The target was 2-amino-4-hydroxy-6-hydroxymethyldihydropteridine pyrophosphokinase from Gammaproteobacteria.

Target sequence: MTRVYVGIGSNLRPEQNLQLAIRELAARYHQLDVSPVYRNPAVGFDGDDFLNMVAAFDCEQTPEQLLESFEQIHDLASRVRGGDRLVSRTLDIDLLLYGDRIQDKPPLPREDVLDYLFVLKPLAELAPNLRHPLTGMTMAEHLAAKQCAEHRLDRVELGFALS

Starting nanobody, numbered sequentially along the chain: QVQLVESGGGSVQAGGSLRLSCAASGSISSFFAMAWFRQAPGKGREGVAVIGSSTEYADAVKGRFTISQDNAKNTLYLQMNSLKPEDTAMYYCAAEKKGPSFNFPRNIMVYAYWGQGTQVTVSS

Co-folded model of the target and the binder:
């Protein structure tokens, strides 16, 4: 059993797609915990705002098996029409951390954890005392260091049917 | 470290054209996406065009602006035709760091590298 952390994002029907992702993860894995949901606007471009969150759960699957499981959930969020079966992804579930594992392929820990406030902020709220495997610092310490005064994330109240 | 430098801005009458260039100090093929953003006086920065796995435009510029890149010259371009006074703004070149799998190139927060901007002024 390994504790894993995933980033979940969407900018197309994002409330519905986040709810789909959490429902499917809850059906597949144990001890699912969810962060607050954050929004930033799609300024200048047509479409919905971006919603992002983090989830954590326990699993016995390998990173490769988890990525395959996430692709199945991505497929549920998408529609496939006509002769060309490729459809733009409307939901993205990324494996951020797999216990304290350090590896190149798939990359763990994922750079997104420290690079993007919309990943780090919800992760630090979900697991403030979790230590980054490479830096040894907690997620709360990383968030405090990440001086992002010019970019704001708006908290969104979004309910999830966890059962 | 990557530096982005915009050029080609200036003043033009409504209906005119300009071509913006963005020279990169490193290989632009190493980025996941590149984009043009703009900021009018007293307004927030907004997206104009993105080039990555596909090309996307803001509704306000569709059919008038064309984003392109020349990998050999490490240069991003924005051809701006049929310019309007509301296109008056500082235009910024931006690049997304290659590696992260979050592929929302319309999200301004994913852009790690920014130029200093080039001013475009369109007179009525």
């Amino acid at each position: 059993m390994t504790r894993v952390y995933v980033g979940i994002g969407s900018n197309l029907r994002p409330e519905q797609n986040l709810q789909l992702a959490i429902r499917e993860l809850a059906a597949r894995y144990h001890q699912l915990d969810v962060s607050p949901v954050y929004r930033n606007p799609a300024v200048g471009f047509d479409g919905d705002d971006f919603l992002n969150m983090v989830a954590a759960f326990d699993c016995e699957q390998t990173p490769e098996q988890l990525l395959e499981s996430f692709e199945q959930i991505h497929d549920l969020a998408s529609r496939v029409r006509g002769g060309d079966r490729l459809v733009s992804r409307t939901l993205d579930i990324d494996l951020l951390l797999y216990g304290d594992r350090i590896q190149d392929k798939p990359p763990l820990p994922r750079e997104d954890v420290l690079d993007y406030l919309f990943v780090l902020k919800p992760l630090a709220e979900l697991a403030p005392n979790l230590r980054h495997p490479l830096t040894g610092m907690t997620m709360a310490e990383h968030l405090a260091a990440k001086q992002c005064a010019e970019h704001r994330l708006d908290r969104v109240e979004l309910g999830f049917a966890l059962s | 470290q990557v530096q982005l430098v915009e050029s080609g801005g200036g003043s033009v009458q409504a209906g005119g054209s300009l071509r913006l260039s963005c020279a990169a100090s490193g290989s632009i093929s190493s980025f996941f996406a590149m984009a043009w953003f703009r900021q009018a006086p007293g307004k927030g920065r907004e997206g104009v065009a993105v080039i990555g796995s596909s090309t996307e435009y803001a509704d306000a510029v569709k059919g008038r602006f064309t984003i392109s890149q020349d990998n050999a010259k490490n240069t991003l371009y924005l051809q701006m035709n049929s310019l309007k006074p509301e296109d008056t703004a500082m235009y910024y070149c931006a690049a997304e760091k290659k590696g992260p799998s979050f592929n929302f190139p319309r999200n301004i927060m994913v852009y790690a590298y920014w130029g200093q901007g080039t001013q475009v002024t369109v007179s009525s």

All structures and binding outcomes here were computed predictions, not measurements.

## Candidate 1: F102W/M109Y

In the binder's CDR3, Phe102 lay against target Gly7, Asp94, Phe118 and Val119, and Met109 against target Asn40, Leu117, Phe118, His151 and Leu153. Enlarging both seemed unfavorable to predicted binding. No reliable pose emerged; crowding was plausible, but neither replacement could be singled out.

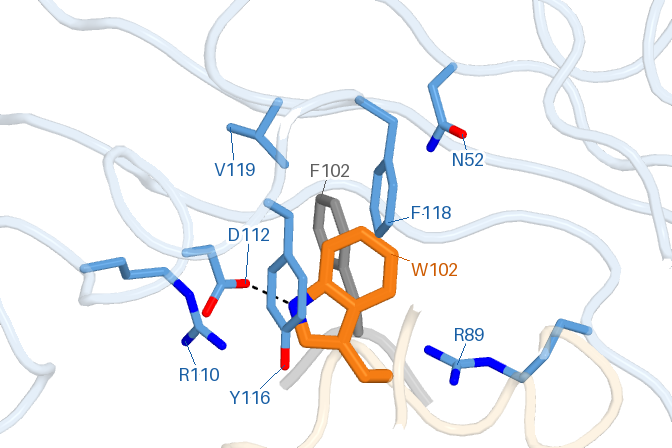
F102W near target Arg89, Phe118 and Val119, with the old side chain gray, the new one orange and target residues blue. Each close-up shows one of several predicted models, with close polar atoms joined by dashes; a bond that most other predictions lack is treated as absent in the text.

## Candidate 2: R106L

Arg106 in CDR3 rested on target Phe45 and hydrogen-bonded to the backbone of target Asp46. After R106L, predicted affinity fell below that of the parent, still the starting design. The complex could not be modelled confidently, perhaps because leucine's side chain cannot donate that bond.

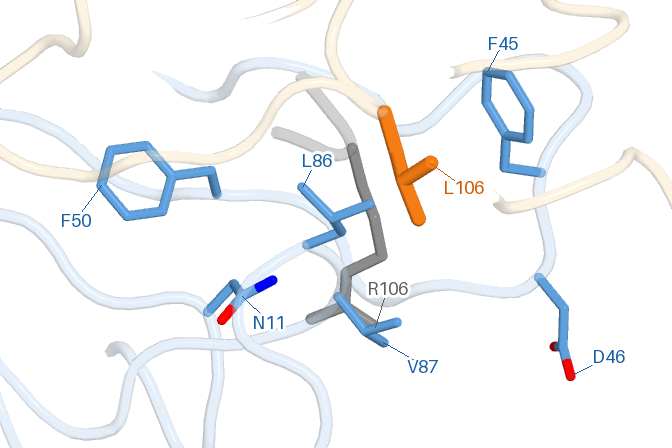
R106L beside target Phe45 and Asp46.

## Candidate 3: R106K

Lysine next replaced the same arginine at target Phe45 and Asp46. All told, this variant was predicted to bind more strongly, and it became the parent. Lys106 kept both interactions, and binder Phe102 additionally reached target Ile8. The contacts did little to explain lysine's advantage.

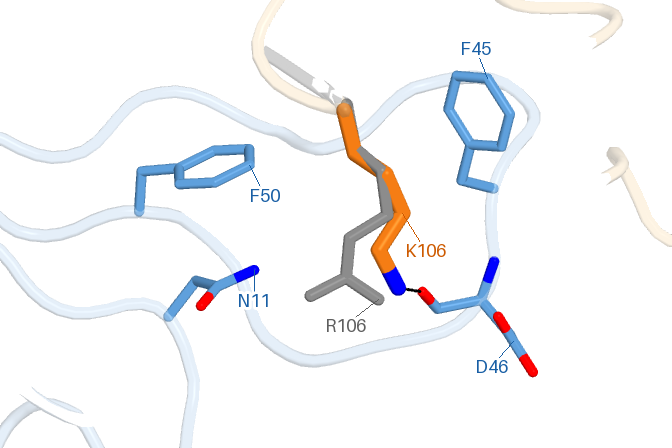
R106K with target Phe45, Asp46 and Phe50.

## Candidate 4: F102A

Binder Phe102 now touched target Gly7, Ile8, Gly9, Asp94, Phe118 and Val119, its backbone hydrogen-bonding to Asp94. F102A was instructive because it hardly moved predicted binding, and the parent stayed. Alanine made no lasting contact, so the ring apparently contributed less than its many neighbors suggested.

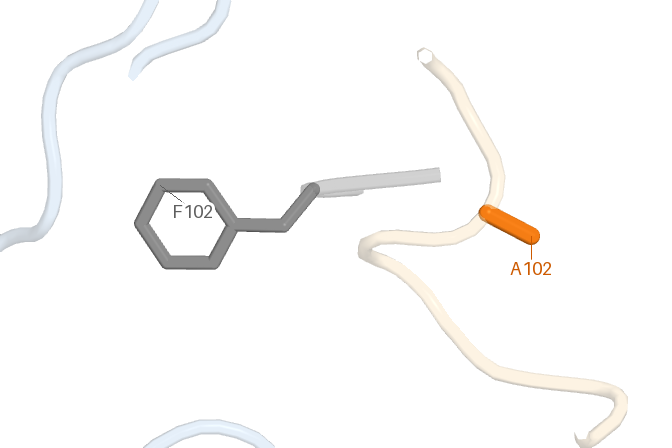
F102A, with the old binder laid onto the new pose and no target residue close enough to draw.

## Candidate 5: S101G

Ser101 in CDR3 only grazed target Asp94 and Arg110. With S101G, predicted recognition roughly equalled the parent's, and serine was retained. Glycine brushed the same residues and target Asp92. Binder Glu96 gained a hydrogen bond to target Tyr116, while the salt bridge to target Glu111 passed from binder Lys97 to Lys98. The hydroxyl seemed dispensable.

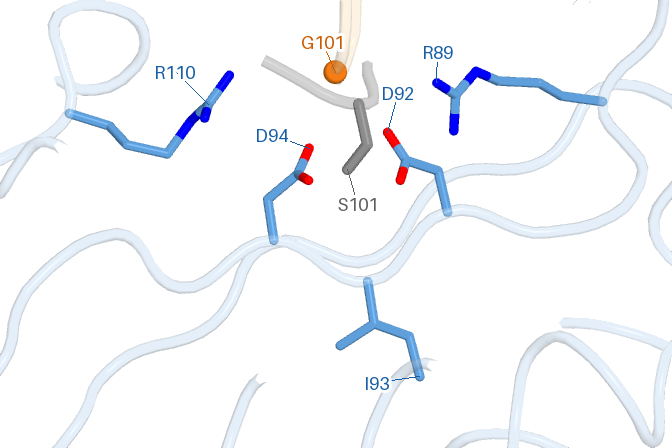
S101G near target Asp92, Asp94 and Arg110.

## Candidate 6: F102D

Aspartate replaced the binder ring that lay by target Asp94, Phe118 and Val119. This appeared inconsequential for predicted binding and was not kept. Asp102 formed a salt bridge with target Arg110, while binder Lys106 lost its bond to target Asp46. As with alanine, the ring looked nonessential.

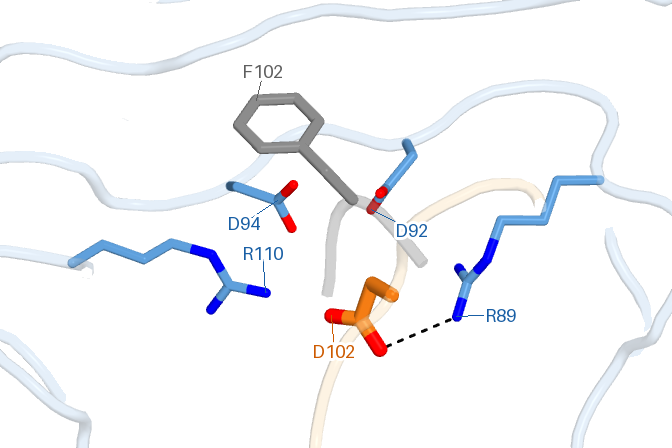
F102D near target Asp94 and Arg110, with the old binder laid onto the new pose.

## Candidate 7: F104R

Phe104 in CDR3 nestled against target Gly9, Ser10, Asn11, Phe50 and Asp92. After F104R, the binder showed a predicted loss in affinity. The pose shifted, and arginine paired with target Asp94 and Asp112, lying on Tyr116 near the like-charged Arg110. Binder Phe102 also changed neighbors. Salt bridges apparently could not compensate for vacating the ring's site.

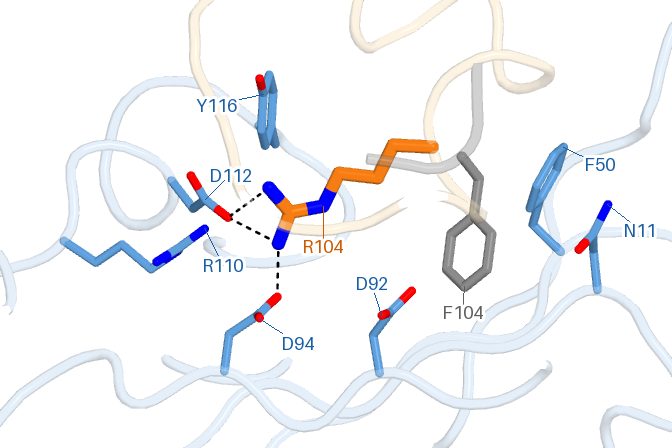
F104R among target Phe50, Asp94, Asp112 and Tyr116.

## Candidate 8: M109F

Binder Met109 sat among target Asn40, Leu117, Phe118, His151 and Leu153. The M109F variant was predicted to bind far more weakly, and no dependable pose remained. This largely hydrophobic pocket probably suits a flexible chain better than a rigid ring, consistent with the earlier candidate carrying tyrosine here.

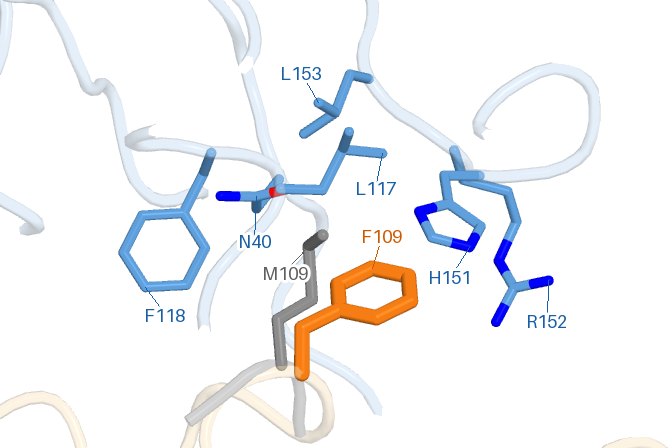
M109F among target Leu117, Phe118, His151 and Leu153.

## Candidate 9: A58G/N103R

Ala58 in CDR2 touched target Gly44, and Asn103 in CDR3 skimmed target Asp92. The pair improved predicted binding and was carried forward. Arg103 formed a salt bridge with target Asp112 and both stacked on and hydrogen-bonded to Tyr116, despite nearby Arg110. Gly58 only brushed target Gly44 and Phe45, but binder Asp59 gained a backbone bond to Gly44. Binder Phe102 left target Ile8, Asp94 and Phe118. Either replacement could have been responsible.

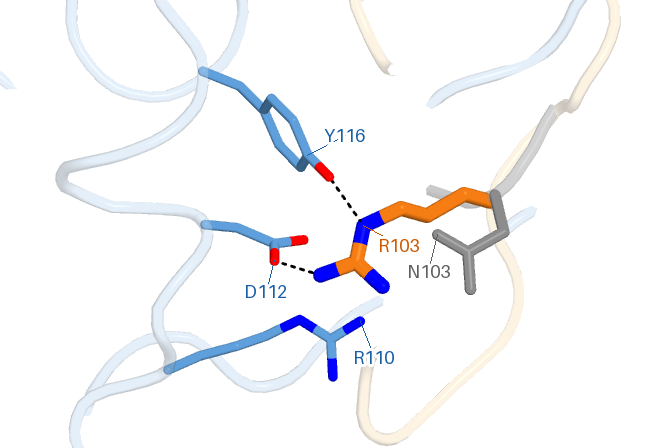
N103R with target Arg110, Asp112 and Tyr116.

## Candidate 10: N107L

Asn107 in CDR3 hydrogen-bonded to target Asn40 and leaned on Phe50. With N107L, predicted recognition was poorer than in the parent. Leucine touched target Asn40, Ala42 and Phe50, but the pose moved and binder Lys97 lost its salt bridge to target Glu111. The amide's hydrogen bond may have helped position the loop.

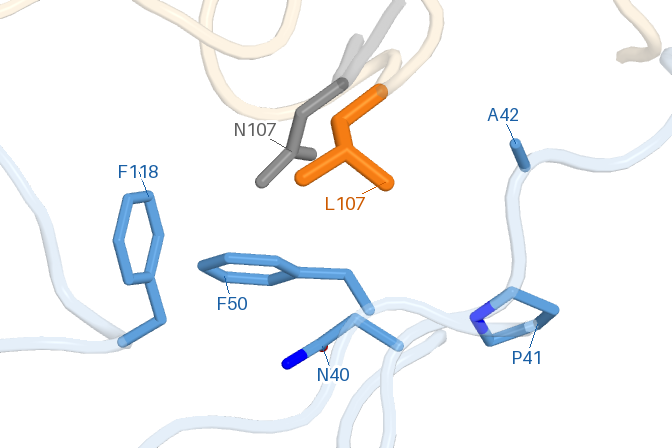
N107L beside target Asn40, Ala42 and Phe50.

## Candidate 11: R103K

Binder Arg103 engaged target Asp112 and Tyr116, close to Arg110. Lysine seemed to make little difference to predicted binding, so arginine stayed. Lys103 kept only the packing on Tyr116, suggesting that the salt bridge and hydrogen bond added little, perhaps being offset by repulsion from Arg110.

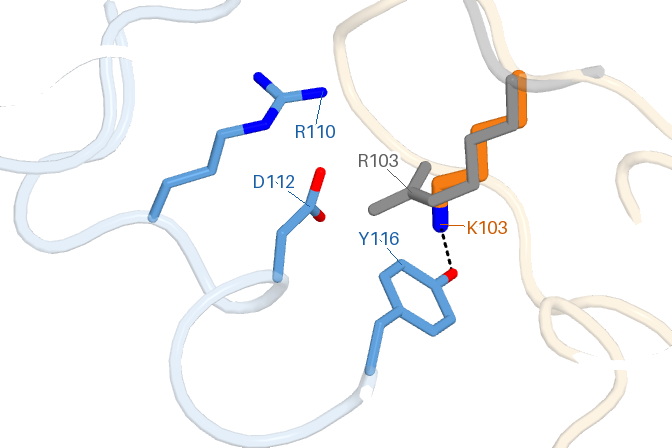
R103K near target Arg110, Asp112 and Tyr116.

## Candidate 12: N107F

Phenylalanine replaced the binder asparagine that met target Asn40 and Phe50. After N107F, predicted affinity dropped below the parent's. The ring spread across target Asn11, Asn40, Pro41, Ala42, Asp49 and Phe50, while binder Arg103 lost its bridge to target Asp112. As with leucine, broader packing apparently could not replace the hydrogen bond.

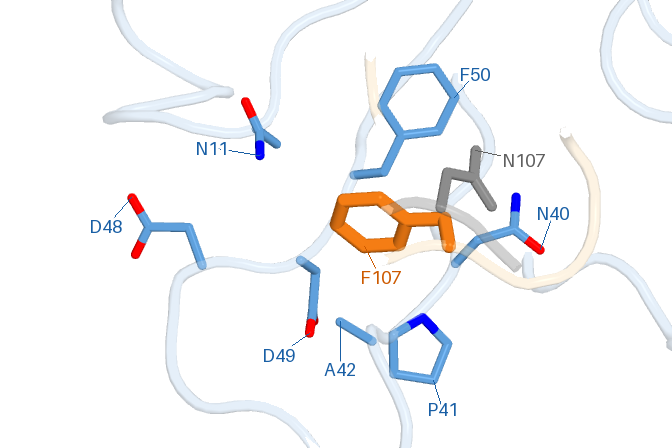
N107F among target Asn11, Asn40, Asp49 and Phe50.

## Candidate 13: D59Y

Asp59 in CDR2 made a backbone bond with target Gly44, but its carboxylate lay against the target's equally negative Asp46. Overall, the D59Y variant was predicted to bind more strongly and became the parent. Tyrosine preserved the bond and settled onto target Gly44 and Phe45, probably exchanging repulsion for useful packing.

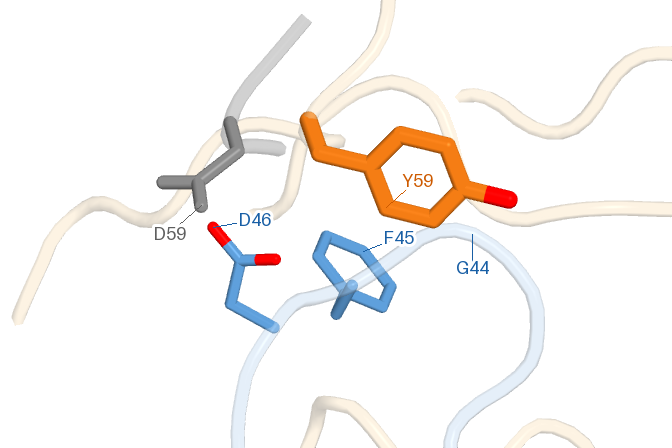
D59Y beside target Gly44, Phe45 and Asp46.

## Candidate 14: A112L

Ala112 in CDR3 had no stable contact with the target. A112L deserved attention because it improved predicted binding, and it was kept. Leucine reached target Asp115 and Tyr116, presumably covering surface that alanine was too short to bury.

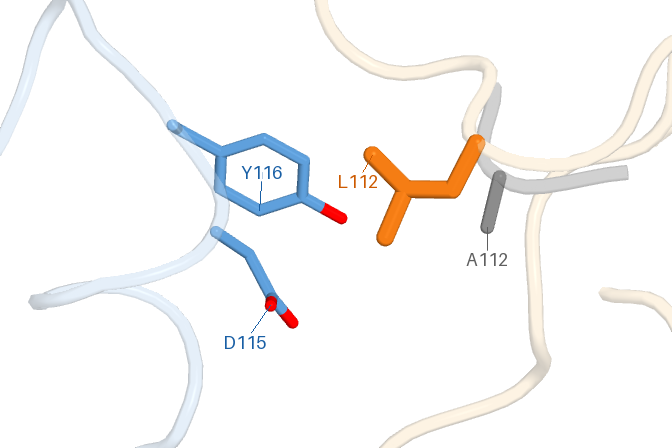
A112L with target Asp115 and Tyr116.

## Candidate 15: V50T/S101R

Val50 in CDR2 touched target Phe45, and binder Ser101 by now hydrogen-bonded to target Asp94 and Arg110. With V50T/S101R, predicted recognition about matched the parent's, and neither was adopted. Threonine, shaped like valine, kept the Phe45 contact. Arg101 paired with target Glu71 but approached Arg89, so attraction and repulsion may have cancelled.

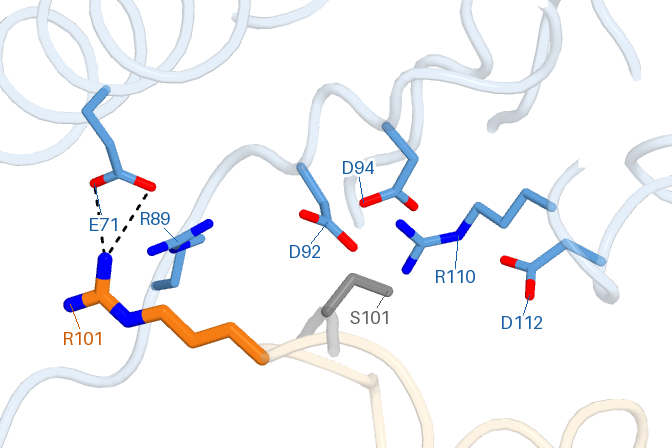
S101R near target Glu71, Arg89 and Asp94.

## Candidate 16: Y59F

Binder Tyr59 lay on target Gly44 and Phe45, bonded to Gly44 through the backbone. Removing its hydroxyl appeared immaterial to predicted binding, and tyrosine remained. Phenylalanine reproduced these contacts, suggesting that the ring and backbone sufficed.

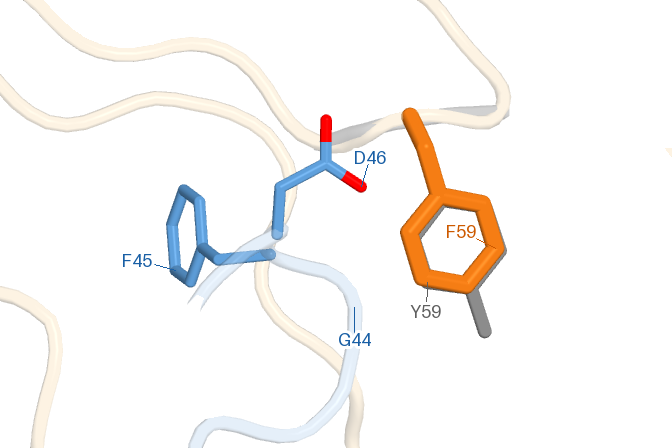
Y59F beside target Gly44, Phe45 and Asp46.

## Candidate 17: G99R/S101G

In CDR3, Gly99 made no persistent contact, while Ser101 bonded to target Asp94 and Arg110. After G99R/S101G, the binder showed a predicted gain in affinity, and both were carried forward. Arg99 formed salt bridges with target Glu111, Asp112 and Asp115, whereas Gly101 merely grazed Arg110. Binder Pro100 gained a backbone bond to target Arg110, and binder Val110 reached target Tyr116. Charge complementarity was the likelier cause, since S101G alone had been neutral, though in an earlier parent.

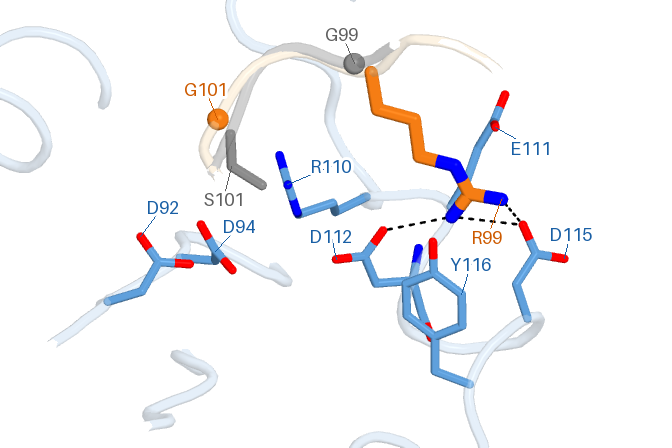
G99R/S101G with target Arg110, Glu111, Asp112 and Asp115.

## Candidate 18: R99G/K106R

Binder Arg99 bridged the target's acidic cluster, and binder Lys106 met target Phe45 and Asp46. On balance, the doubly reverted variant was predicted to bind more weakly. Gly99 lost the cluster, although binder Lys97 picked up target Asp115, and Arg106 kept lysine's contacts. Both replacements may have cost something, since lysine had earlier outperformed arginine at 106.

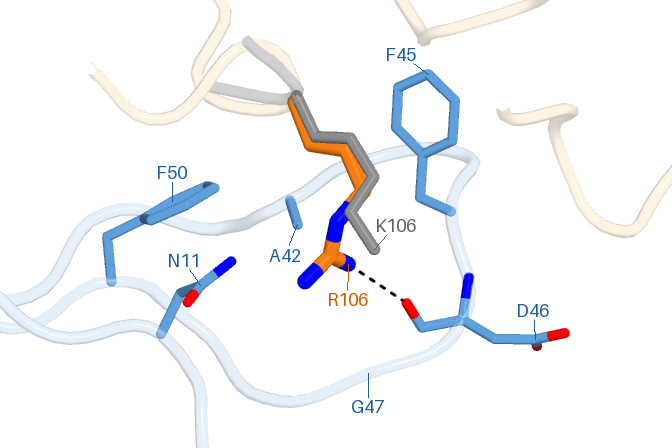
K106R beside target Phe45, Asp46 and Phe50.

## What the predictions favor

The best design was candidate 17, carrying A58G/D59Y/G99R/S101G/N103R/R106K/A112L. It had a confidently modelled interface and was predicted to bind far better than the start.

Final sequence: QVQLVESGGGSVQAGGSLRLSCAASGSISSFFAMAWFRQAPGKGREGVAVIGSSTEYGYAVKGRFTISQDNAKNTLYLQMNSLKPEDTAMYYCAAEKKRPGFRFPKNIMVYLYWGQGTQVTVSS

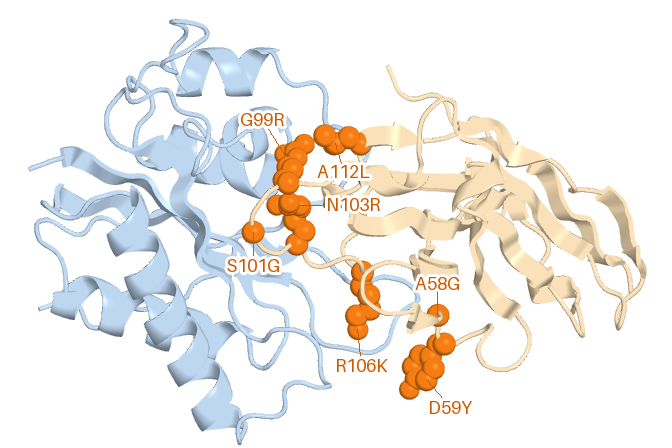
The final complex, with the target pale blue, the binder pale orange and side chains differing from the start as orange spheres.

The predictions favored a CDR3 anchored by a ring at 104 against target Phe50, asparagine at 107 bonded to target Asn40, and flexible methionine at 109 by target Leu117 and Phe118. Around the target's Glu111, Asp112, Asp115 and Tyr116, they favored leucine at binder 112 and, less conclusively, arginine at 99 and a long basic side chain at 103.

The target's loop from Val43 to Asp46 was best met by lysine at binder 106 and an aromatic ring at 59, alongside backbone bonds from binder Gly47 and Tyr59. Binder positions 101 and 102 tolerated varied side chains. The choices predicted to weaken binding were aspartate at 59, arginine at 104, leucine at 106, hydrophobic residues at 107 and, above all, a ring at 109.